A nanobody against a RelE/ParE family toxin

Our starting design is a 118-residue nanobody, set against a type II toxin-antitoxin system RelE/ParE family toxin from Cyclobacteriaceae. Every structure and outcome here is a model's prediction, and none comes from an experiment.

The target: MFYADTVRGQILLTTGLLESQPQMGTIEPLLTHKKFEYRFLLVWSYKIIYRTTKDKVIISRVFHTSRSPKTLKGI

The starting nanobody: QVQLQESGGGLVQAGGSLRLSCAASAAISSVYIMGWYRQAPGKERAAAAAANSNGNIYAADSVKGRFTISRDNAKNTVYLQMNSLKPEDTAVYYCAAAVYGRSLPWYWGQGTQVTVSS

Structure prediction before any mutation:
């Protein structure tokens, strides 16, 4: 088990790559019906949901993968 | 598979400096993140410093101002310059890498011992 600060740092560095590689993540199958293209990255046991627009990458949710898919409500 | 080769560990007096190197067997352009994590006796492994291929850098608060990470993309190598070393910096330092097209877990080196004597 790692310190929470370690996981946070790795999430920040991984999401920092999205600016140059917005399509590096996997398309999120539970959100394919939405207006935006949602993708995810996995960092350790955390899943990072993000969406892309023409100009931006927006981090929508960060959660531990042991949590229920209901954590996608409100996206 | 990515292999990580660490070097530069050793014994140093408090206040001294060491430079760690870690070379990756794969092209660093396919390595999203490279960095250094450390584990002191009886403690959990924690990030010391890491960098991504965009040049973003993370450093733990306990080492900011003392440790500097750099990447040489042409040599597939990351360096950790450790200055103003303290006895509490004593740990096994692990190189770690996340590679393009790979999910978790990341690749880890075997570790190199850094011992800081008072």
């Amino acid at each position: 088990m790692f310190y929470a600060d370690t996981v946070r740092g790795q999430i920040l560095l991984t999401t920092g790559l999205l600016e140059s590689q917005p399509q590096m993540g996997t398309i999120e199958p539970l959100l394919t019906h939405k207006k935006f293209e949602y993708r995810f990255l996995l960092v350790w046991s955390y899943k990072i949901i993000y969406r892309t627009t023409k100009d931006k990458v927006i981090i929508s949710r960060v959660f531990h993968t042991s949590r229920s898919p209901k954590t996608l409500k409100g996206i | 598979q990515v292999q990580l080769q660490e070097s530069g560990g050793g014994l140093v007096q408090a206040g001294g400096s060491l430079r760690l190197s870690c070379a990756a067997s794969a092209a660093i352009s396919s390595v999203y993140i490279m960095g250094w994590y450390r584990q002191a006796p009886g403690k959990e492994r924690a990030a010391a410093a890491a960098a991504n291929s965009n040049g973003n850098i993370y450093a733990a608060d306990s080492v900011k101002g003392r440790f500097t990470i750099s990447r040489d993309n042409a040599k597939n190598t990351v360096y950790l310059q450790m200055n103003s070393l303290k006895p509490e910096d004593t740990a096994v330092y692990y190189c770690a890498a996340a590679v393009y097209g790979r999910s978790l877990p990341w690749y880890w080196g075997q570790g190199t011992q850094v011992t800081v004597s008072s």

Numbering runs sequentially along each chain, without an antibody scheme. The nanobody lies along a target helix bearing T6, Q10, L13, T14 and L17. From CDR1, I33 rests on target L13 and T14, and Y32 covers target L17 and M24. CDR2 makes hydrogen bonds through N52, N54 and Y58. In CDR3, W106 meets target Q10, and L104 reaches target strand residues L42 and V43. The framework joins in too, with Y37 against target T6 and Q10, and W108 against target F2 and W44.

Each trial makes replacements in the working design, the best nanobody so far, and is compared with it.

1. We begin with Y32->L and L104->R, and predicted binding is worse than that of the starting design. The model cannot place this variant reliably. One replacement takes an aromatic ring off target L17 and M24, and the other puts a charge where leucine meets target L42 and V43. Either could disturb a hydrophobic contact, and we keep neither.

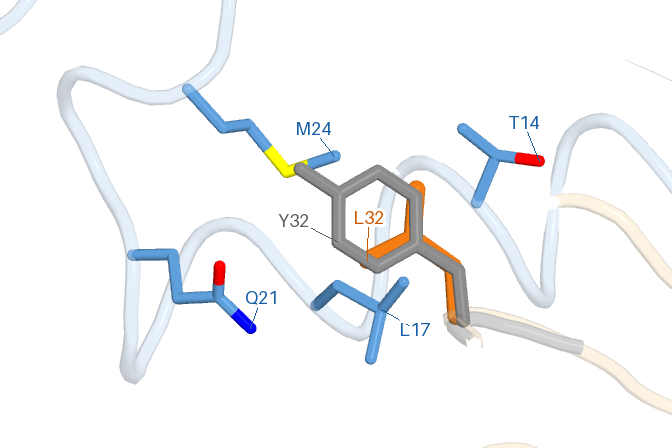
Y32->L overlaid on the earlier pose near target L17 and M24, with the old side chain gray, the new one orange and target residues blue. Here and below, any dashes link polar atoms that lie close in one sampled model; the text follows the consensus of the predictions, so the two can differ.

2. Next is N56->I in CDR2, which is predicted to be detrimental to binding. The asparagine only grazes target L13 and G16, yet with isoleucine the placement becomes uncertain. Such light contacts do not explain the loss. N56 stays.

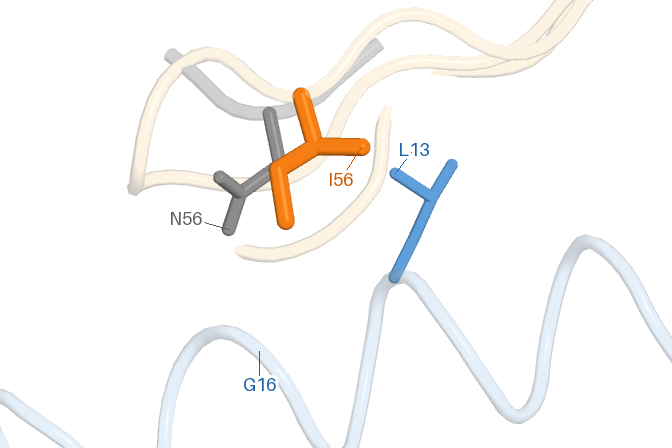
N56->I overlaid on the earlier pose, beside target L13 and G16.

3. With I28->N and S30->R in CDR1, predicted binding goes up. Position 28 has no lasting contact before or after, while the long arginine just reaches target Q21, which the serine does not. A more polar loop edge may suit the solvent, but the contacts say little, and we cannot divide the credit. Both enter the working design.

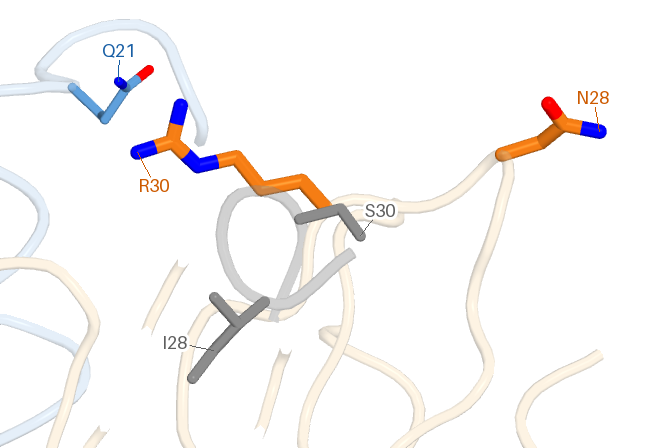
S30->R and I28->N, shown with target Q21.

4. Now consider I33->L, which the model says likely diminishes binding by a wide margin. In the working design, I33 nestles against target L13, T14 and L17, and with leucine no dependable pose emerges. The two side chains are equally large and both hydrophobic, but isoleucine branches closer to the backbone. That suggests shape matters here, so I33 stays.

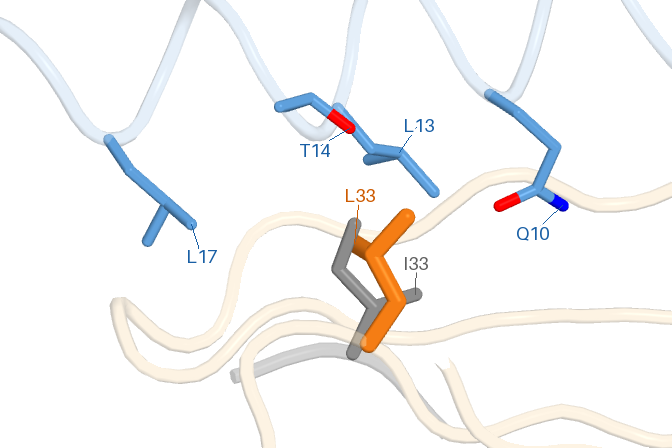
I33->L among target Q10, L13, T14 and L17.

5. Introduce I33->D and what you get is a steep decline in predicted binding. Again the model finds no convincing placement. Aspartate loses isoleucine's shape and also brings a charge to target L13 and L17, which cannot compensate for the water it would shed. We set it aside.

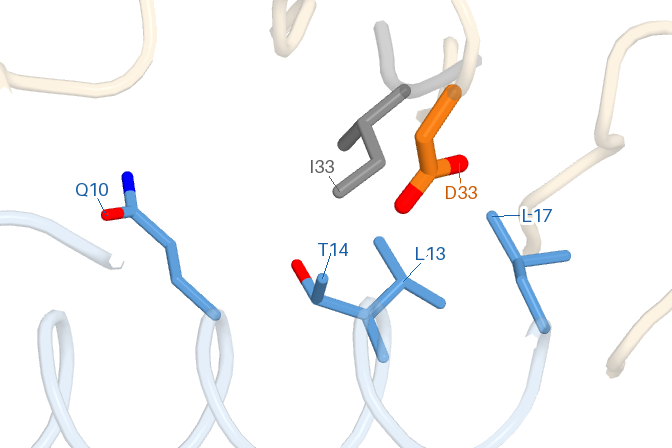
I33->D facing target L13, T14 and L17.

6. For the nanobody carrying I33->L and L104->S, the modelled association is strongly disfavored relative to the working design. Its pose is unresolved. L104 now lies against target T14, and serine would offer less surface there. But I33->L causes a large loss by itself, so we learn little about the serine. Neither is kept.

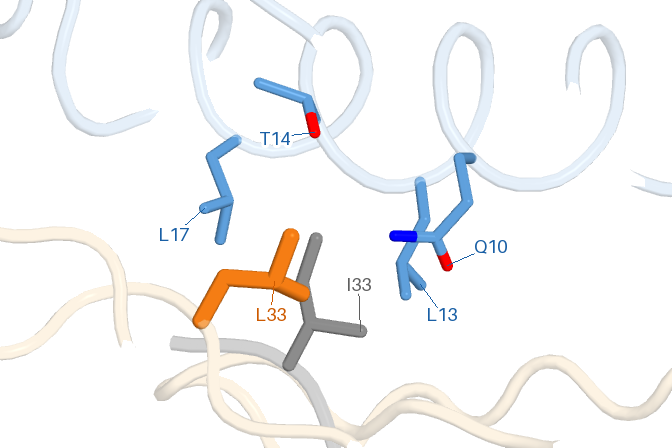
I33->L with target Q10, L13, T14 and L17 around it.

7. After N54->F, predicted binding is far worse than that of the working design. The asparagine hydrogen-bonds to target S20 and the backbone of target G16, and leans on target L17. Phenylalanine can make neither bond, and the model loses track of the pose. This spot appears ill suited to a bulky ring, and N54 remains.

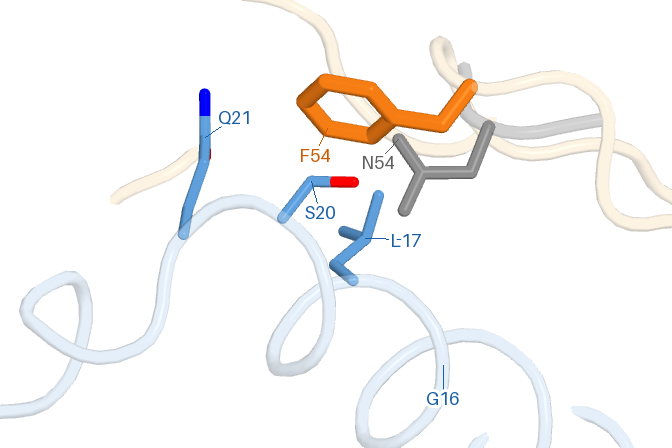
N54->F near target G16, L17, S20 and Q21.

8. The pair N52->H and I57->T is predicted to be highly detrimental, and yields no trustworthy pose. N52 hydrogen-bonds to the backbone of target L13 and fits against target L13 and L17, whereas I57 only brushes that same L13. Histidine may be too bulky for the space, though the threonine could share the blame. Both are dropped.

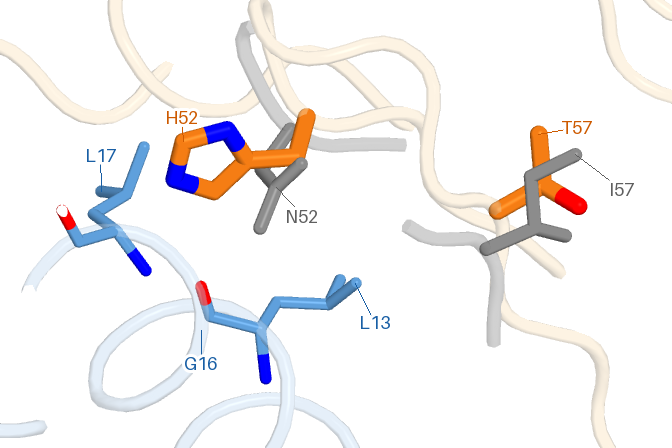
N52->H and I57->T overlaid on the earlier pose, with target L13, G16 and L17.

9. With S53->R and N54->D, predicted binding goes down sharply, and the placement is again doubtful. S53 makes only glancing contact with target L17, and arginine is much larger. Aspartate keeps the size of N54 but cannot donate a hydrogen bond, which may cost the link to the backbone of target G16. The two effects are inseparable here, and the working design stands.

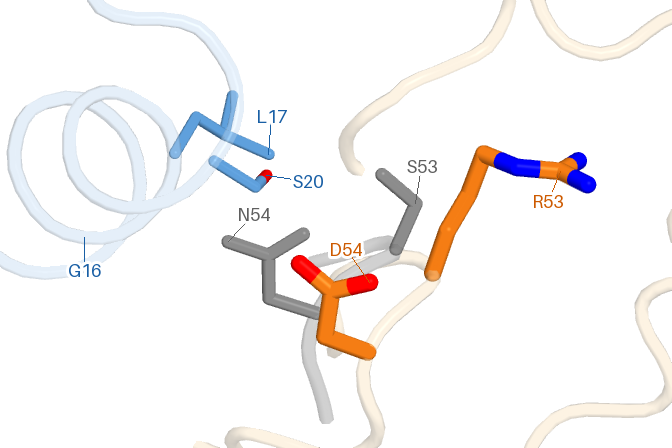
S53->R and N54->D overlaid on the earlier pose, near target G16, L17 and S20.

10. From what the model says, P105->N likely enhances binding. Neither residue holds a contact with the target, so the effect is presumably indirect: removing proline's ring may let CDR3 settle differently. Elsewhere, nanobody Y100 gains target M24, nanobody E44 gains target F2, and nanobody R45 forms a backbone-to-backbone hydrogen bond with target M1. N54 loses its contact with target L17. We carry N105 forward.

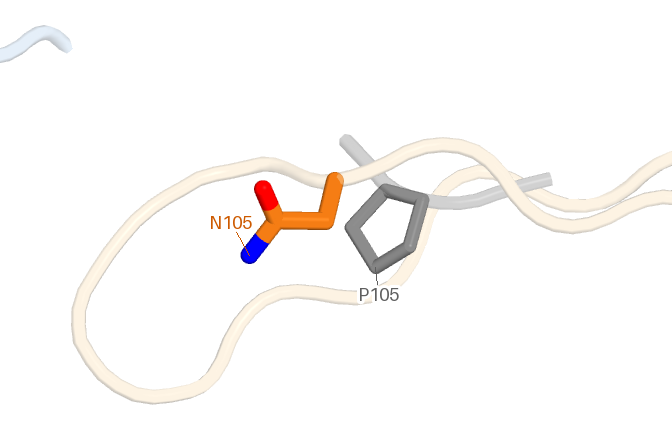
P105->N, with no target residue near enough to be drawn.

11. Introduce I33->L together with Y100->E, and you get a large decline in predicted binding. No credible pose remains. Glutamate replaces the ring that has just settled on target M24, plausibly a poor trade beside methionine, but I33->L alone could account for the result. We keep neither.

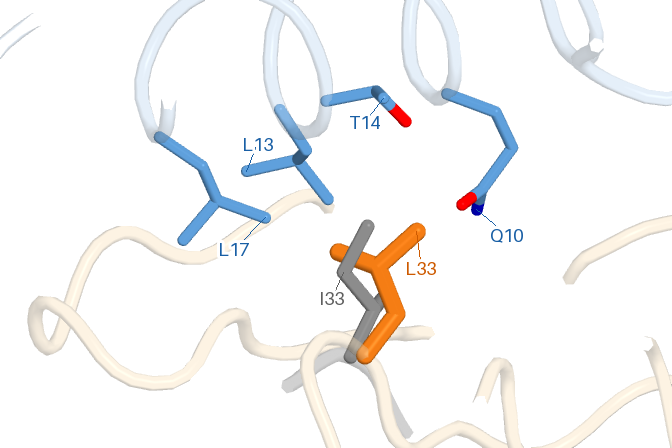
I33->L beside target Q10, L13, T14 and L17.

12. For the nanobody carrying N52->D and G101->S, the modelled association is favored over the working design. D52 still touches target L17 but gives up target L13, including the backbone hydrogen bond, and position 101 stays clear of the target. The nanobody moves somewhat: its R45 backbone hydrogen-bonds to target T6, and its A47 and A50 meet target F2, while I33 leaves target T14. The gain may come from this reseating, and neither replacement can claim it alone. Both are kept.

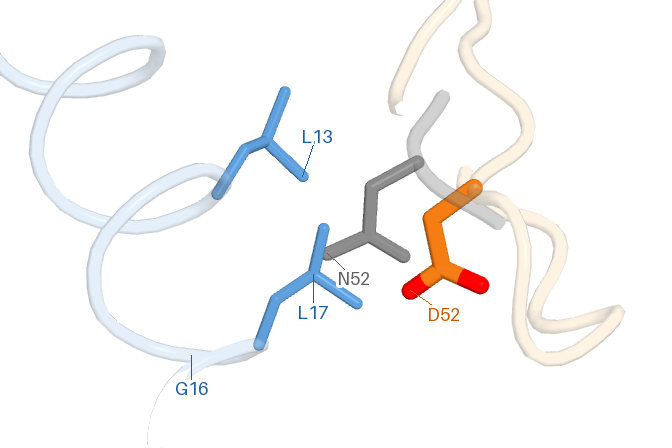
N52->D alongside target L13, G16 and L17.

13. After Y32->L and W106->Q, predicted binding is far worse than that of the working design. By now Y32 spans target L17, Q21 and M24, while W106 contacts target Q10, V43 and W44 and hydrogen-bonds to target T14. The variant sits quite differently, with L32 at target D5 and G9, and Q106 at target L12. Losing two aromatic anchors probably unseats it, and we keep both rings.

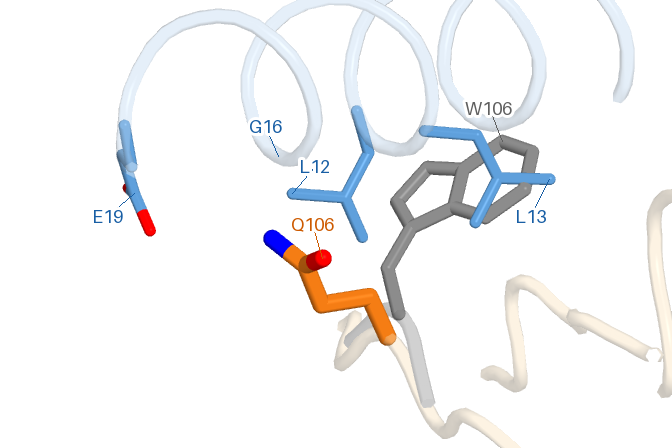
W106->Q with the old nanobody overlaid on the new pose, near target L12, L13, G16 and E19.

14. Combining R30->Y with W106->Q is predicted to be severely detrimental, and the model cannot settle on a pose. R30 only skims target Q21, whereas W106 bridges the target's helix and strand, which glutamine is probably too small and polar to do. The tryptophan's loss is the likelier cause, although it is never tested alone. Neither replacement stays.

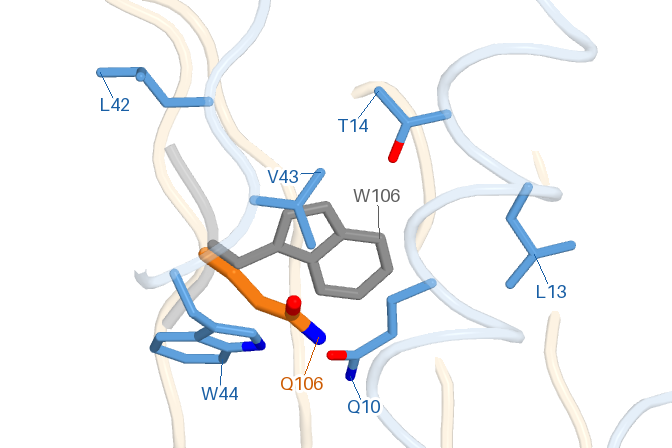
W106->Q overlaid on the earlier pose, among target Q10, T14, V43 and W44.

15. With D52->R and N54->K, predicted binding goes down. Arginine trades target L17 for target L13 and G16 and restores a hydrogen bond to that L13's backbone, but lysine loses N54's bond to target S20 and finds no substitute. The nanobody slides, gaining some contacts while surrendering those that R45, A47 and A50 made in trial 12. Long, positive side chains may fit this loop poorly, so D52 and N54 remain.

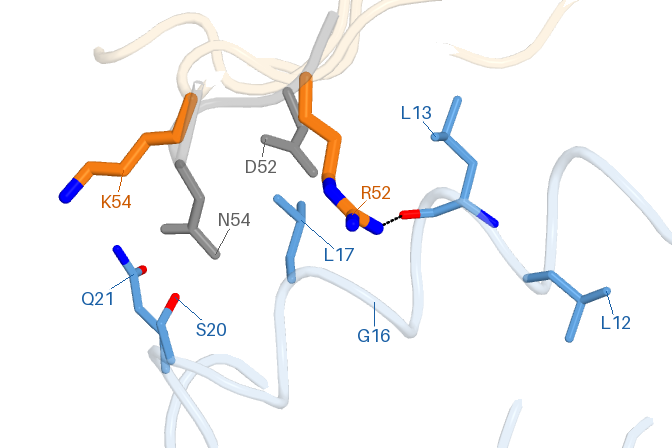
D52->R and N54->K near target L13, G16, L17 and S20.

16. The model says that Y58->P likely enhances binding. Tyrosine lies against target F2 and L13, while proline only grazes the latter. Nanobody A47 and A50 also leave target F2, and D52 leaves target L17. In return CDR3 engages more: Y100 regains target M24, L104 meets target L17, and W106 adds target L13. Removing the bulky ring may let the nanobody settle toward these hydrophobic residues. P58 joins the working design.

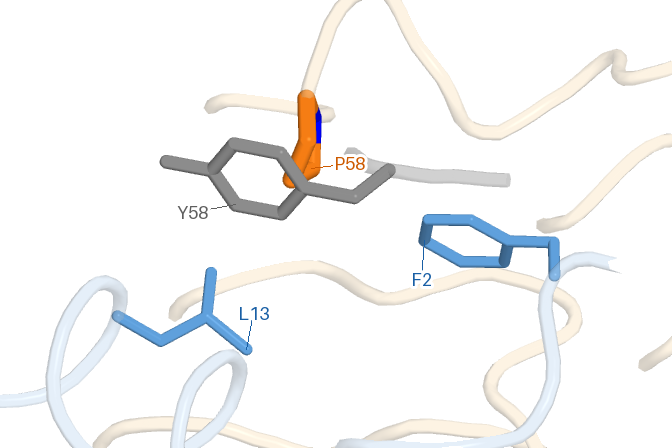
Y58->P with target F2 and L13.

17. Introduce Y32->P and A96->Y, and the result is a marked decline in predicted binding. Of the tyrosine's three target partners, P32 retains only M24, and Y96 loses alanine's faint contact with target Q10. The nanobody is displaced: CDR3 gains target L42, but I33 leaves target L13, and Y37 leaves target T6 and Q10. The strand contacts apparently cannot repay a weaker hold on the helix. Both are discarded.

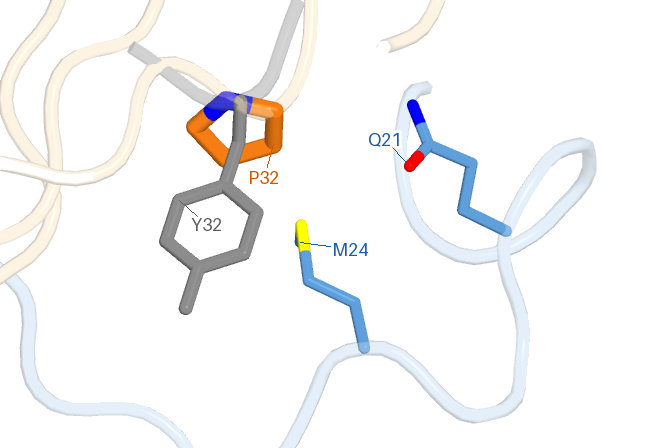
Y32->P with the old nanobody overlaid on the new pose, near target Q21 and M24.

18. For the nanobody carrying Y32->F and I33->F, the modelled association is heavily disfavored, with no reliable placement. F32 keeps the ring that covers target L17, Q21 and M24, losing just the hydroxyl. F33 brings a large ring to target L13 and L17, at a position where even leucine fares badly. That makes it the stronger suspect, but neither is isolated and neither is kept.

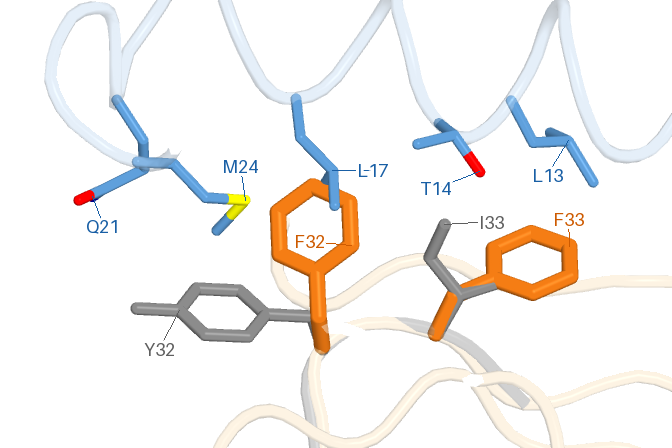
Y32->F and I33->F overlaid on the earlier pose, with target L13, L17, Q21 and M24.

The best design overall comes from trial 16 and carries I28->N, S30->R, N52->D, Y58->P, G101->S and P105->N. The model is confident of its interface and predicts far better binding than at the start.

Its sequence: QVQLQESGGGLVQAGGSLRLSCAASAANSRVYIMGWYRQAPGKERAAAAAADSNGNIPAADSVKGRFTISRDNAKNTVYLQMNSLKPEDTAVYYCAAAVYSRSLNWYWGQGTQVTVSS

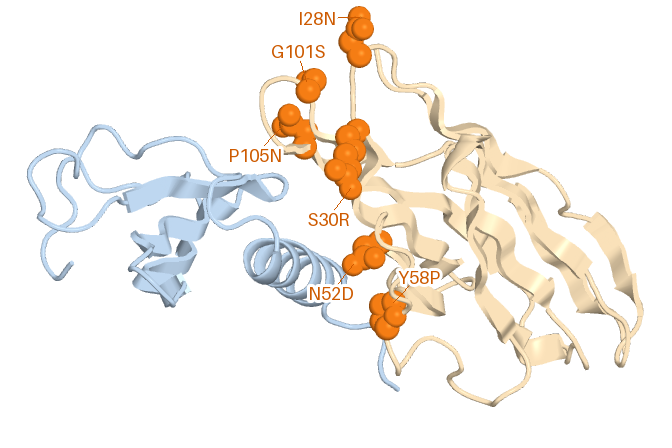
The final complex, with the target pale blue, the nanobody pale orange and side chains that differ from the start as orange spheres.

So what does this target want? The predictions favor well-fitted hydrophobic cover along its helix. The clearest case is isoleucine at nanobody position 33, against target L13 and L17. They also favor tyrosine at 32, over target L17, Q21 and M24, and tryptophan at 106, joining target Q10, L13, V43 and W44 while hydrogen-bonding to target T14, though that evidence comes from paired replacements. Nanobody Y100 and L104 add cover around target M24, and framework Y37, R45 and W108 hold the region around target T6.

In CDR2, the predictions favor compact side chains: aspartate at 52, asparagine at 54 and 56, and proline at 58. They disfavor bulk at 52 and 54, reshaping or charging position 33, and stripping away the aromatic anchors. None of the retained replacements is itself a major contact, so the predicted gains seem to come from adjusting the surrounding loops while leaving those anchors intact.